# Single edits to a minibinder against a Succinimonas DUF2498 family protein

Target, a DUF2498 family protein from Succinimonas: MTDTPDCEQSLHEEDFSENTECTGIFGSARPQKAPVSREEIIRMANEMIKKDWEYMDGMEVNDALQRDEAIVLRGEFFLDAQGLPTPKTNAVFNMFHRVSVELSRKYRIAQAPASPSDK

Starting binder, 92 residues: MSELERELRNIHIALFEDPERMRRLARRLLKKYGLSEKGVREFIREFERNRTRFAAFHKWQGYSAEEFADKIKIKGFAEYFKKQVKRLKAQQ

Backbone model:
């Protein structure tokens, strides 16, 4: 036993290295989530909803944002003219939540950096 | 925006923030429109059944109560409100 199984984490890489956990079996959980752009999350979410068993034509994720540890998804809810939910509305709720949970385990939305030319 | 639309908007804000306050506001409005206690209870039950999950999902998505209220198609809901009140009064 290497008596110090956390050697990689104690080396203070100051960097991110997503799978440098040579002893990852000990649950060192530094930045486990890959930063991705909002647009990439939207693209991935749309691929995932199209495979979902509740998907119906016209459903679309059109925005995503980081809320604490979760990526939340936004899109059309297909309310009727009186603002009441339809069966499609409930399917969107279920689908977006399932896709959100899955994406939130792997990714976080990277915050856009300030423009360097403005500084 | 009409006074009815403003009151219905406030009821939706209350649904988002505090369901007990929503019930108090809705009861007051419905009583002003002449509903019996039975009609008030039925309207509120239907309102909660139709809107609670919708409000909760908007809260999960990070909208404020005001942003949620801006999405509720208030003019269409006001027409729905008038029709439901008329129907419930006819049953009294």
């Amino acid at each position: 036993m290497t008596d110090t199984p956390d050697c990689e984490q104690s080396l203070h890489e100051e960097d991110f290295s997503e799978n440098t956990e040579c002893t990852g079996i000990f649950g060192s959980a530094r930045p486990q989530k890959a930063p991705v752009s909002r647009e990439e999350i939207i693209r991935m979410a749309n691929e995932m909803i199209k495979k979902d068993w509740e998907y119906m034509d016209g459903m679309e994720v059109n925005d995503a944002l980081q809320r604490d540890e979760a990526i939340v998804l936004r899109g059309e809810f297909f309310l009727d003219a009186q603002g009441l939910p339809t069966p499609k509305t409930n399917a969107v709720f279920n689908m977006f939540h399932r896709v959100s949970v899955e994406l939130s385990r792997k990714y976080r939305i990277a915050q856009a950096p300030a423009s360097p030319s403005d500084k | 925006m009409s006074e009815l639309e403003r009151e219905l908007r406030n009821i939706h804000i209350a649904l988002f923030e505090d369901p007990e306050r929503m019930r108090r506001l809705a009861r007051r409005l419905l009583k002003k429109y002449g509903l019996s206690e039975k009609g008030v209870r039925e309207f509120i039950r239907e309102f909660e059944r139709n809107r609670t999950r919708f409000a909760a999902f908007h809260k999960w998505q990070g909208y404020s109560a005001e942003e949620f209220a801006d999405k509720i198609k208030i003019k269409g809901f006001a027409e729905y409100f008038k029709k439901q009140v008329k129907r419930l009064k006819a049953q009294q």

The site combines a target strand (including R67, V72, L73 and R74), a loop (F77 to P85) and a helix (including F93, N94, F96, H97 and S100). The starting binder meets it mainly through helix 3, with further contacts from loop residues Y63 and K73 and from helix 5. Both chains have a phenylalanine at position 77.

All structures and binding outcomes here are computed, not measured. Each design makes one edit to the template, meaning the best design so far, and is compared with it.

## F57V

Taken alone, the F57V variant is predicted to bind about as tightly as the template. In helix 3, binder F57 rests against the target's F77, F93 and F96. Valine gives up F96 but still reaches F77 and F93, suggesting that a full aromatic ring is not essential here. The template keeps F57.

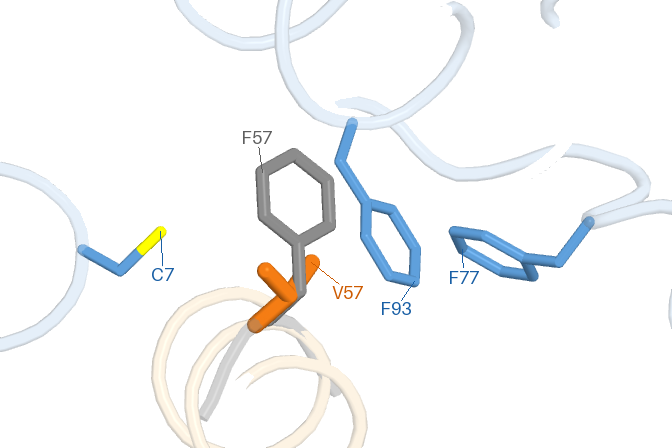
F57V near target C7, F77 and F93, with the old binder overlaid on the new pose (old side chain gray, new one orange, target residues blue). Only one of the repeated predictions is pictured each time, with dashes for its possible hydrogen bonds; the description keeps to bonds found in a majority of the models.

## K59P

The predicted binding outlook for K59P is strongly negative. Binder K59, in helix 3, hydrogen-bonds to target R67 through its backbone, and with proline no reliable complex emerges. Proline lacks an amide hydrogen and restricts the backbone, so it probably distorts the helix where it meets R67.

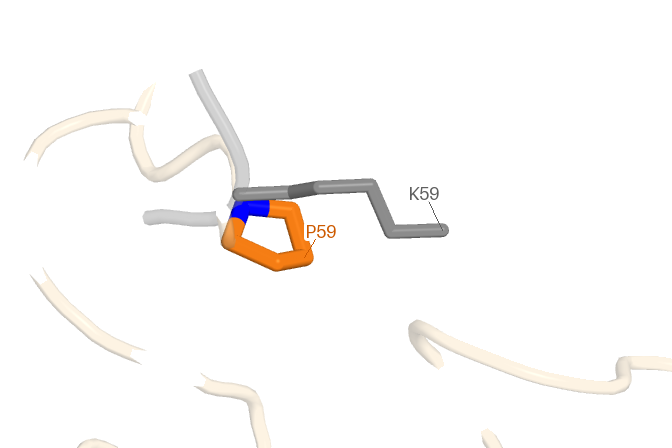
K59P, with the variant overlaid on the template's pose and no target residue near enough to draw.

## Y80L

The computed outcome for Y80L, relative to the template, is a loss. Leucine keeps the contacts that this helix 5 tyrosine makes with target Q82 and L84, but the binder's neighboring F77 loses touch with L84. The smaller side chain may support this patch less well.

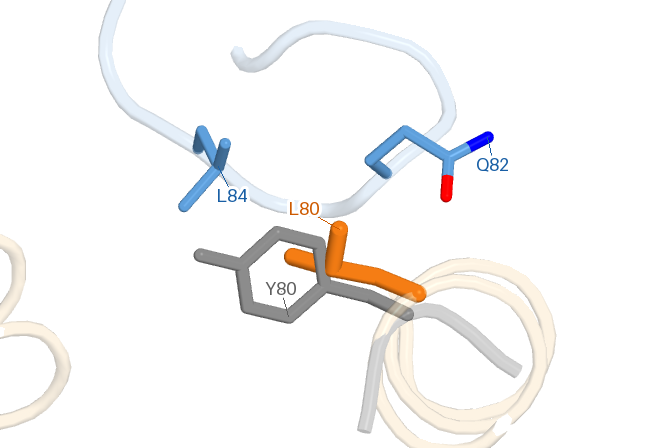
Y80L beside target Q82 and L84.

## F57I

For complex formation, the predicted consequence of F57I is a large loss. Isoleucine retains target F77 but trades F93 and F96 for T89. Binder R53 loses target F93 and N94, and binder R51 loses its hydrogen bond to target G83. New contacts form from binder R53 and F54 to target P85, and from binder G62 to target R74.

Valine is also branched and also misses F96, so neither feature explains the result. More likely, isoleucine's extra carbon fits poorly and loosens the hold on F93.

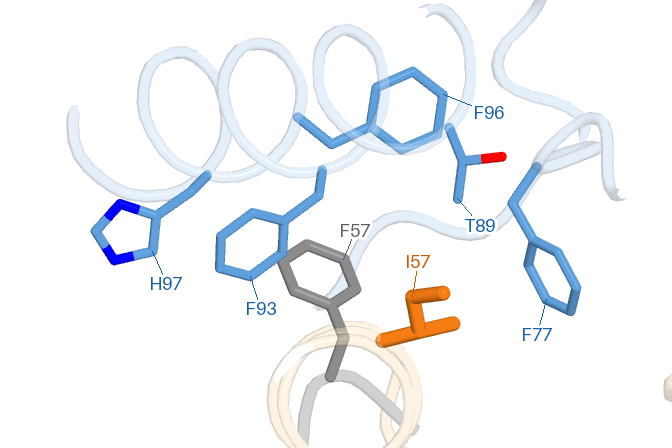
F57I among target F77, T89, F93, F96 and H97.

## R53L

By prediction, the R53L variant binds less tightly than the template. Binder R53 extends from helix 3 to lie against target F93 and hydrogen-bond to N94, whereas leucine makes no lasting contact. Binder F57 also loses target F96, although binder K71 gains target F77. The position seems to need arginine's reach and polar tip.

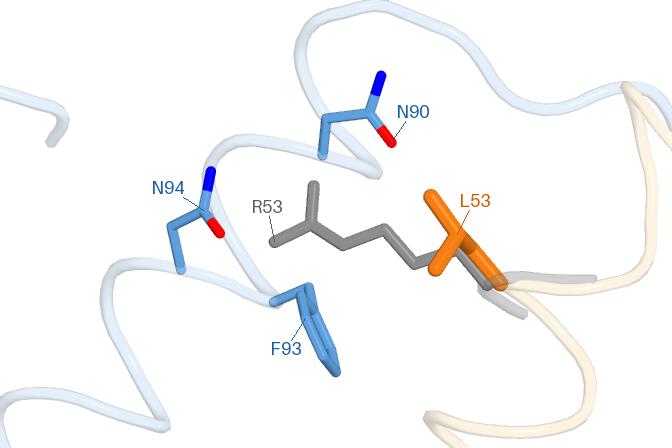
R53L near target N90, F93 and N94.

## K73M

For K73M, the modelled binding outlook is sharply negative. From a binder loop, K73 hydrogen-bonds to the backbone of target L79 and D80 and lies against L79 and G83. The variant cannot be placed on the target with confidence. Methionine has a similar length but no ammonium group, which suggests that hydrogen bonding to backbone carbonyls anchors this loop.

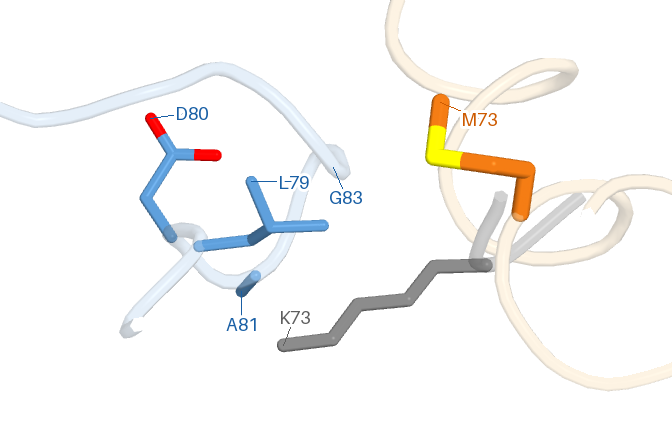
K73M near target L79, D80, A81 and G83, with the variant overlaid on the template's pose.

## R49K

Against the template, the predicted outcome for R49K is a wash. Neither residue at this helix 3 position contacts the target consistently, and the positive charge is preserved, so little change is unsurprising. The template keeps R49.

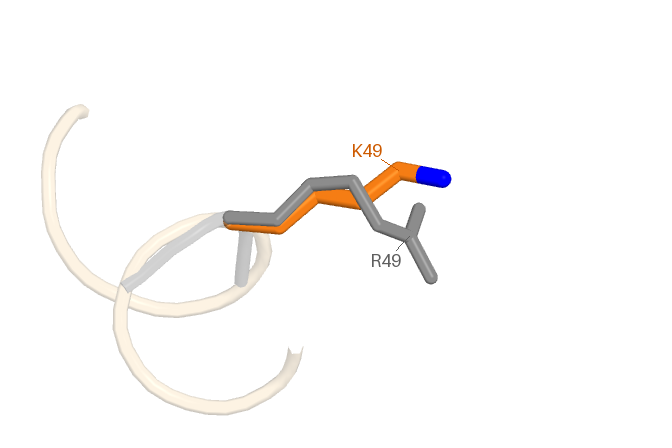
R49K, with the old binder overlaid on the new pose and no target residue within drawing range.

## Y63W

The computed effect of Y63W on complex formation is a large loss. Binder Y63, in the loop after helix 3, both lies against target R74 and hydrogen-bonds to it. Tryptophan yields no dependable pose. Aromatic rings often pair well with arginine, but this one is larger and lacks the hydroxyl, so it may not reproduce tyrosine's fit.

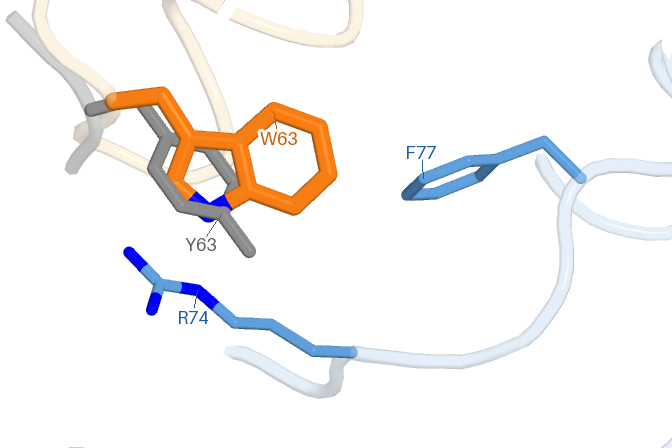
Y63W beside target R74 and F77.

## Y63E

The Y63E variant is expected to bind far less tightly than the template. Glutamate could in principle form a salt bridge with target R74, yet no credible binding mode appears. Opposite charge apparently cannot replace tyrosine's combination of ring and hydroxyl.

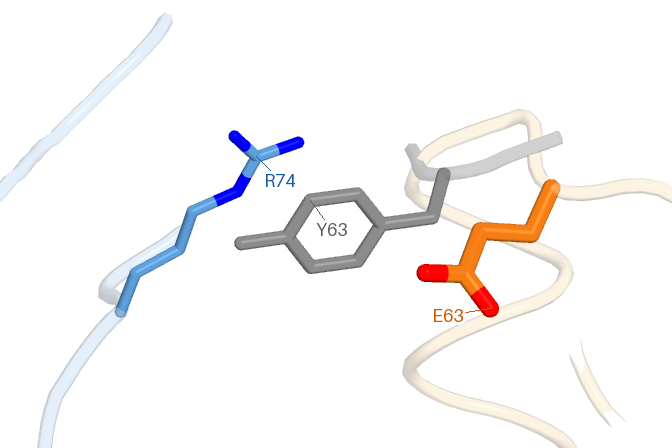
Y63E beside target R74.

## Y63Q

Y63Q has a strongly negative predicted outlook. Glutamine is neutral and can hydrogen-bond, but the position of the binder again becomes uncertain. Together with tryptophan and glutamate, it suggests that target R74 needs tyrosine's particular shape rather than just any polar or aromatic partner.

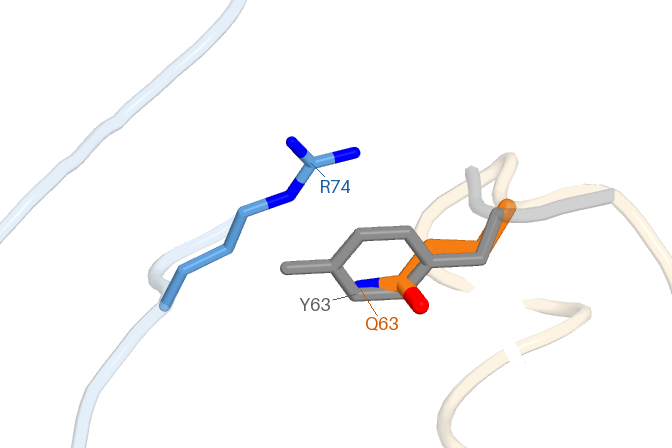
Y63Q beside target R74, with the variant overlaid on the template's pose.

## H58M

With the template as the point of comparison, the predicted outcome for H58M is a gain. Both residues at this helix 3 position touch target F77. Binder K71 now joins them on that ring, and binder R51 gains contact with target L84. Flexible, nonpolar methionine plausibly settles against phenylalanine better than polar histidine does. The H58M design becomes the template.

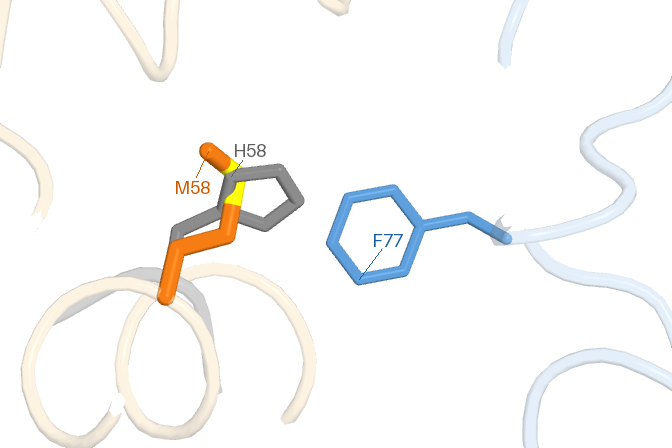
H58M beside target F77.

## F77N

The modelled consequence of the binder edit F77N is a gain in binding. In helix 5, the phenylalanine touches target L84 and shares a backbone-to-backbone hydrogen bond with target Q82. Asparagine gives up L84 and bonds to the Q82 backbone through its side chain.

The neighbors rearrange as well. Binder K73 leaves target L79 for Q82, forming a backbone-to-backbone hydrogen bond there, while binder K71 picks up L79. Binder R51 loses its bond to target G83. A small amide may suit the exposed backbone of this target loop better than a bulky ring. The template now carries H58M/F77N.

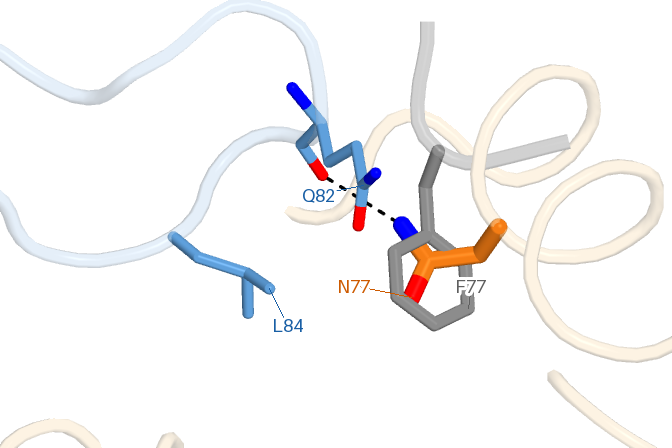
The binder's F77N edit beside target Q82 and L84.

## K71E

On its own, K71E is predicted to weaken binding relative to the template. Binder K71, in helix 4, lies across target F77 and L79. Glutamate keeps only F77, and binder K73 loses its backbone bond to target Q82. A shorter, negatively charged side chain probably covers this nonpolar patch less well than lysine's long carbon chain.

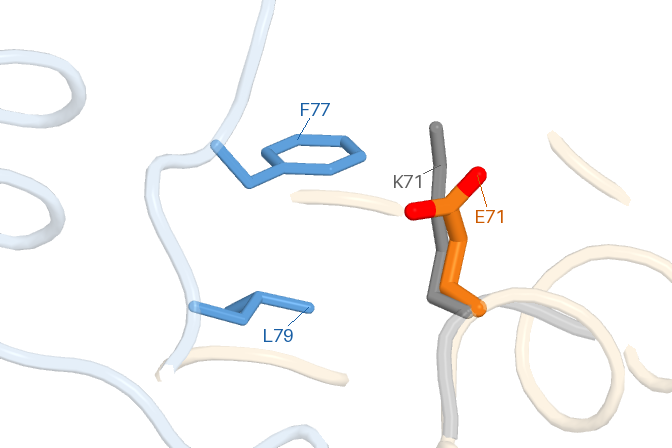
K71E near target F77 and L79, with the old binder overlaid on the new pose.

## F54M

The computed binding outlook for F54M is negative. In the template, binder F54 reaches from helix 3 to target F77, L79, P85 and F93. Methionine touches the same residues, so the contacts alone do not explain the loss. A rigid, flat ring may fill this hydrophobic space more snugly.

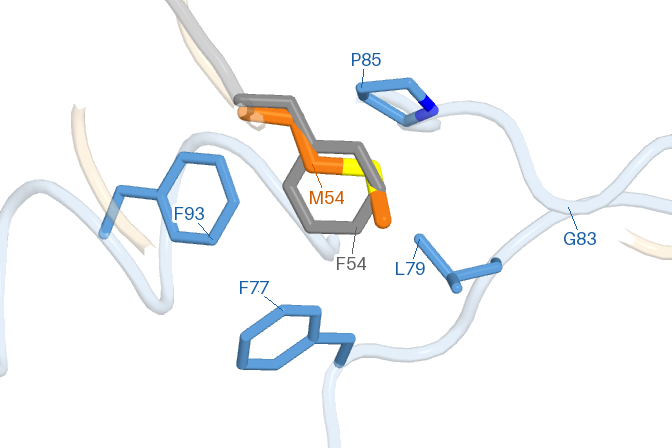
F54M among target F77, L79, G83, P85 and F93, with the old binder overlaid on the new pose.

## P19L

The predicted outcome for P19L, compared with the template, is a loss. Neither proline nor leucine at this helix 2 position makes a stable target contact, so the interface offers no explanation. An indirect effect on the binder's fold is possible.

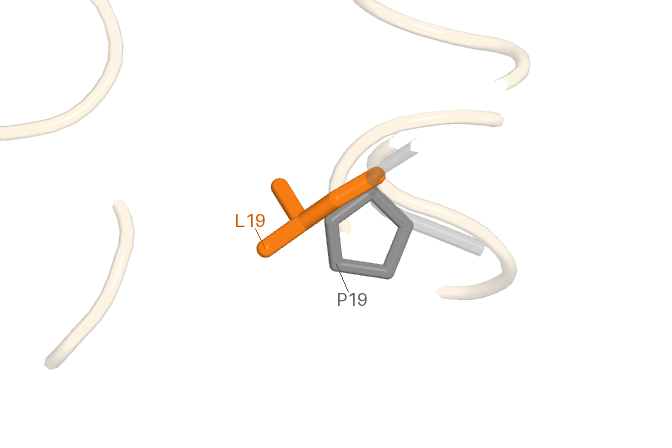
P19L, with no target residue close enough to show.

## F57Y

For F57Y, the expected effect on complex formation is a large loss. Tyrosine keeps target F93 but loses F77 and F96. Binder Q61 also loses target F77, and binder K71 loses target L79. The added hydroxyl may be hard to accommodate among nonpolar rings. Across the variants at position 57, the tolerated residues are those that touch both F77 and F93 of the target.

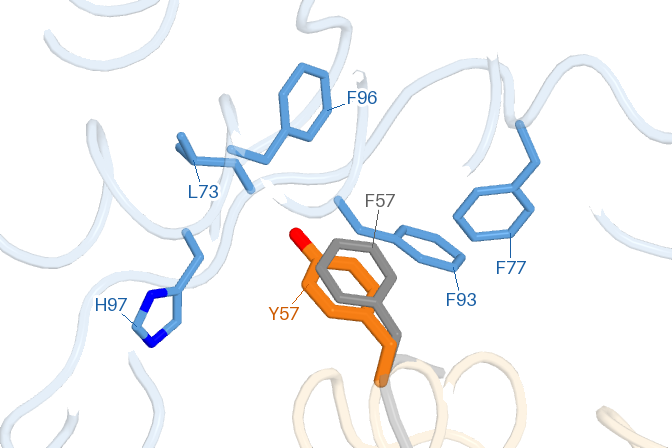
F57Y among target L73, F77, F93, F96 and H97.

## Y63I

Taken alone, the Y63I variant is predicted to bind much less tightly than the template. Binder Y63 still lies against target R74 in this template, though without its earlier hydrogen bond. Isoleucine gives no trustworthy pose, so hydrophobicity also seems insufficient. Tyrosine's size and flat shape may matter more than that one bond.

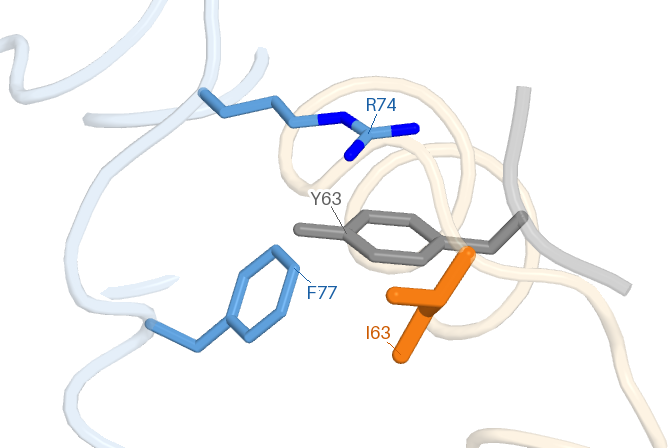
Y63I near target R74 and F77, with the variant overlaid on the template's pose.

## Q61E

The predicted outlook for Q61E is strongly negative. Binder Q61, in helix 3, hydrogen-bonds to the backbone of target L73, bonds to R74 through its own backbone, and lies against R74 and F77. Glutamate only grazes this region, and the binder shifts. Binder R53 loses target F93 and N94, and binder K59 loses target R67.

New contacts, from binder G62 to target R67 and binder Y63 to target F77, do not compensate, nor does a salt bridge between binder E67 and target R74. Glutamate cannot donate a side-chain hydrogen bond to a backbone carbonyl, which probably costs the anchor at L73.

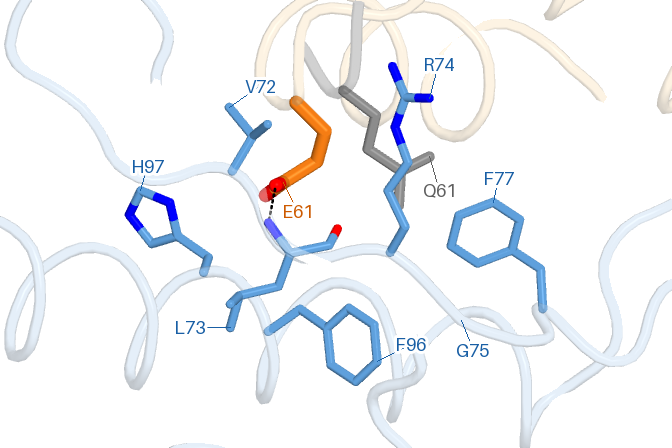
Q61E near target V72, L73, R74, G75, F77, F96 and H97.

## The final design

The best design carries H58M/F77N. It is predicted to bind far better than the starting binder, and its interface is modelled with confidence.

Final sequence: MSELERELRNIHIALFEDPERMRRLARRLLKKYGLSEKGVREFIREFERNRTRFAAFMKWQGYSAEEFADKIKIKGNAEYFKKQVKRLKAQQ

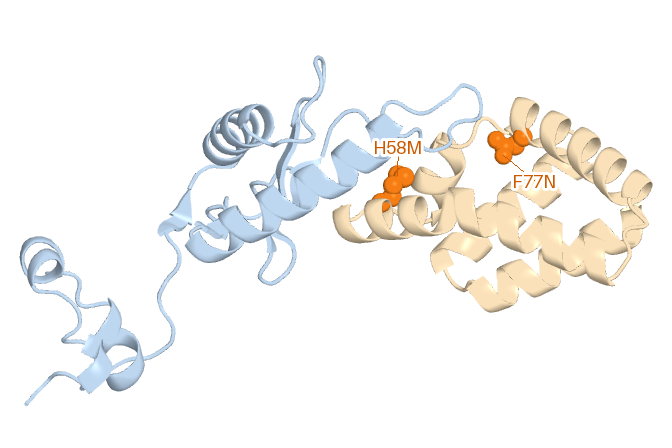
The whole final complex, with the target in pale blue, the binder in pale orange and the side chains that differ from the start as orange spheres.

## What the target wants from a binder

The predictions favor a nonpolar core against target F77, L79 and F93. On the binder, this means phenylalanine at 54, methionine rather than histidine at 58, and phenylalanine or, as tested in the starting design, valine at 57. Lysine at 71 covers the edge of this patch.

Around the core, they favor specific polar partners: R53 for target F93 and N94, Q61 for the target L73 backbone, and Y63 for target R74. An intact binder backbone at 59 and 60 meets target R67. Binder W60 also lies against target V72, H97 and S100, though no edit tests it. Toward the target loop around Q82, the preferred binder residues are lysine at 73, asparagine at 77 and, judging from the starting design, tyrosine at 80.

The predictions argue most strongly against proline at binder position 59, isoleucine or tyrosine at 57, methionine at 73 and every tested replacement of Y63. Glutamate is disfavored at 61, 63 and 71, even where target R74 is close by. Leucine at 19 is also best avoided, although it lies outside the interface.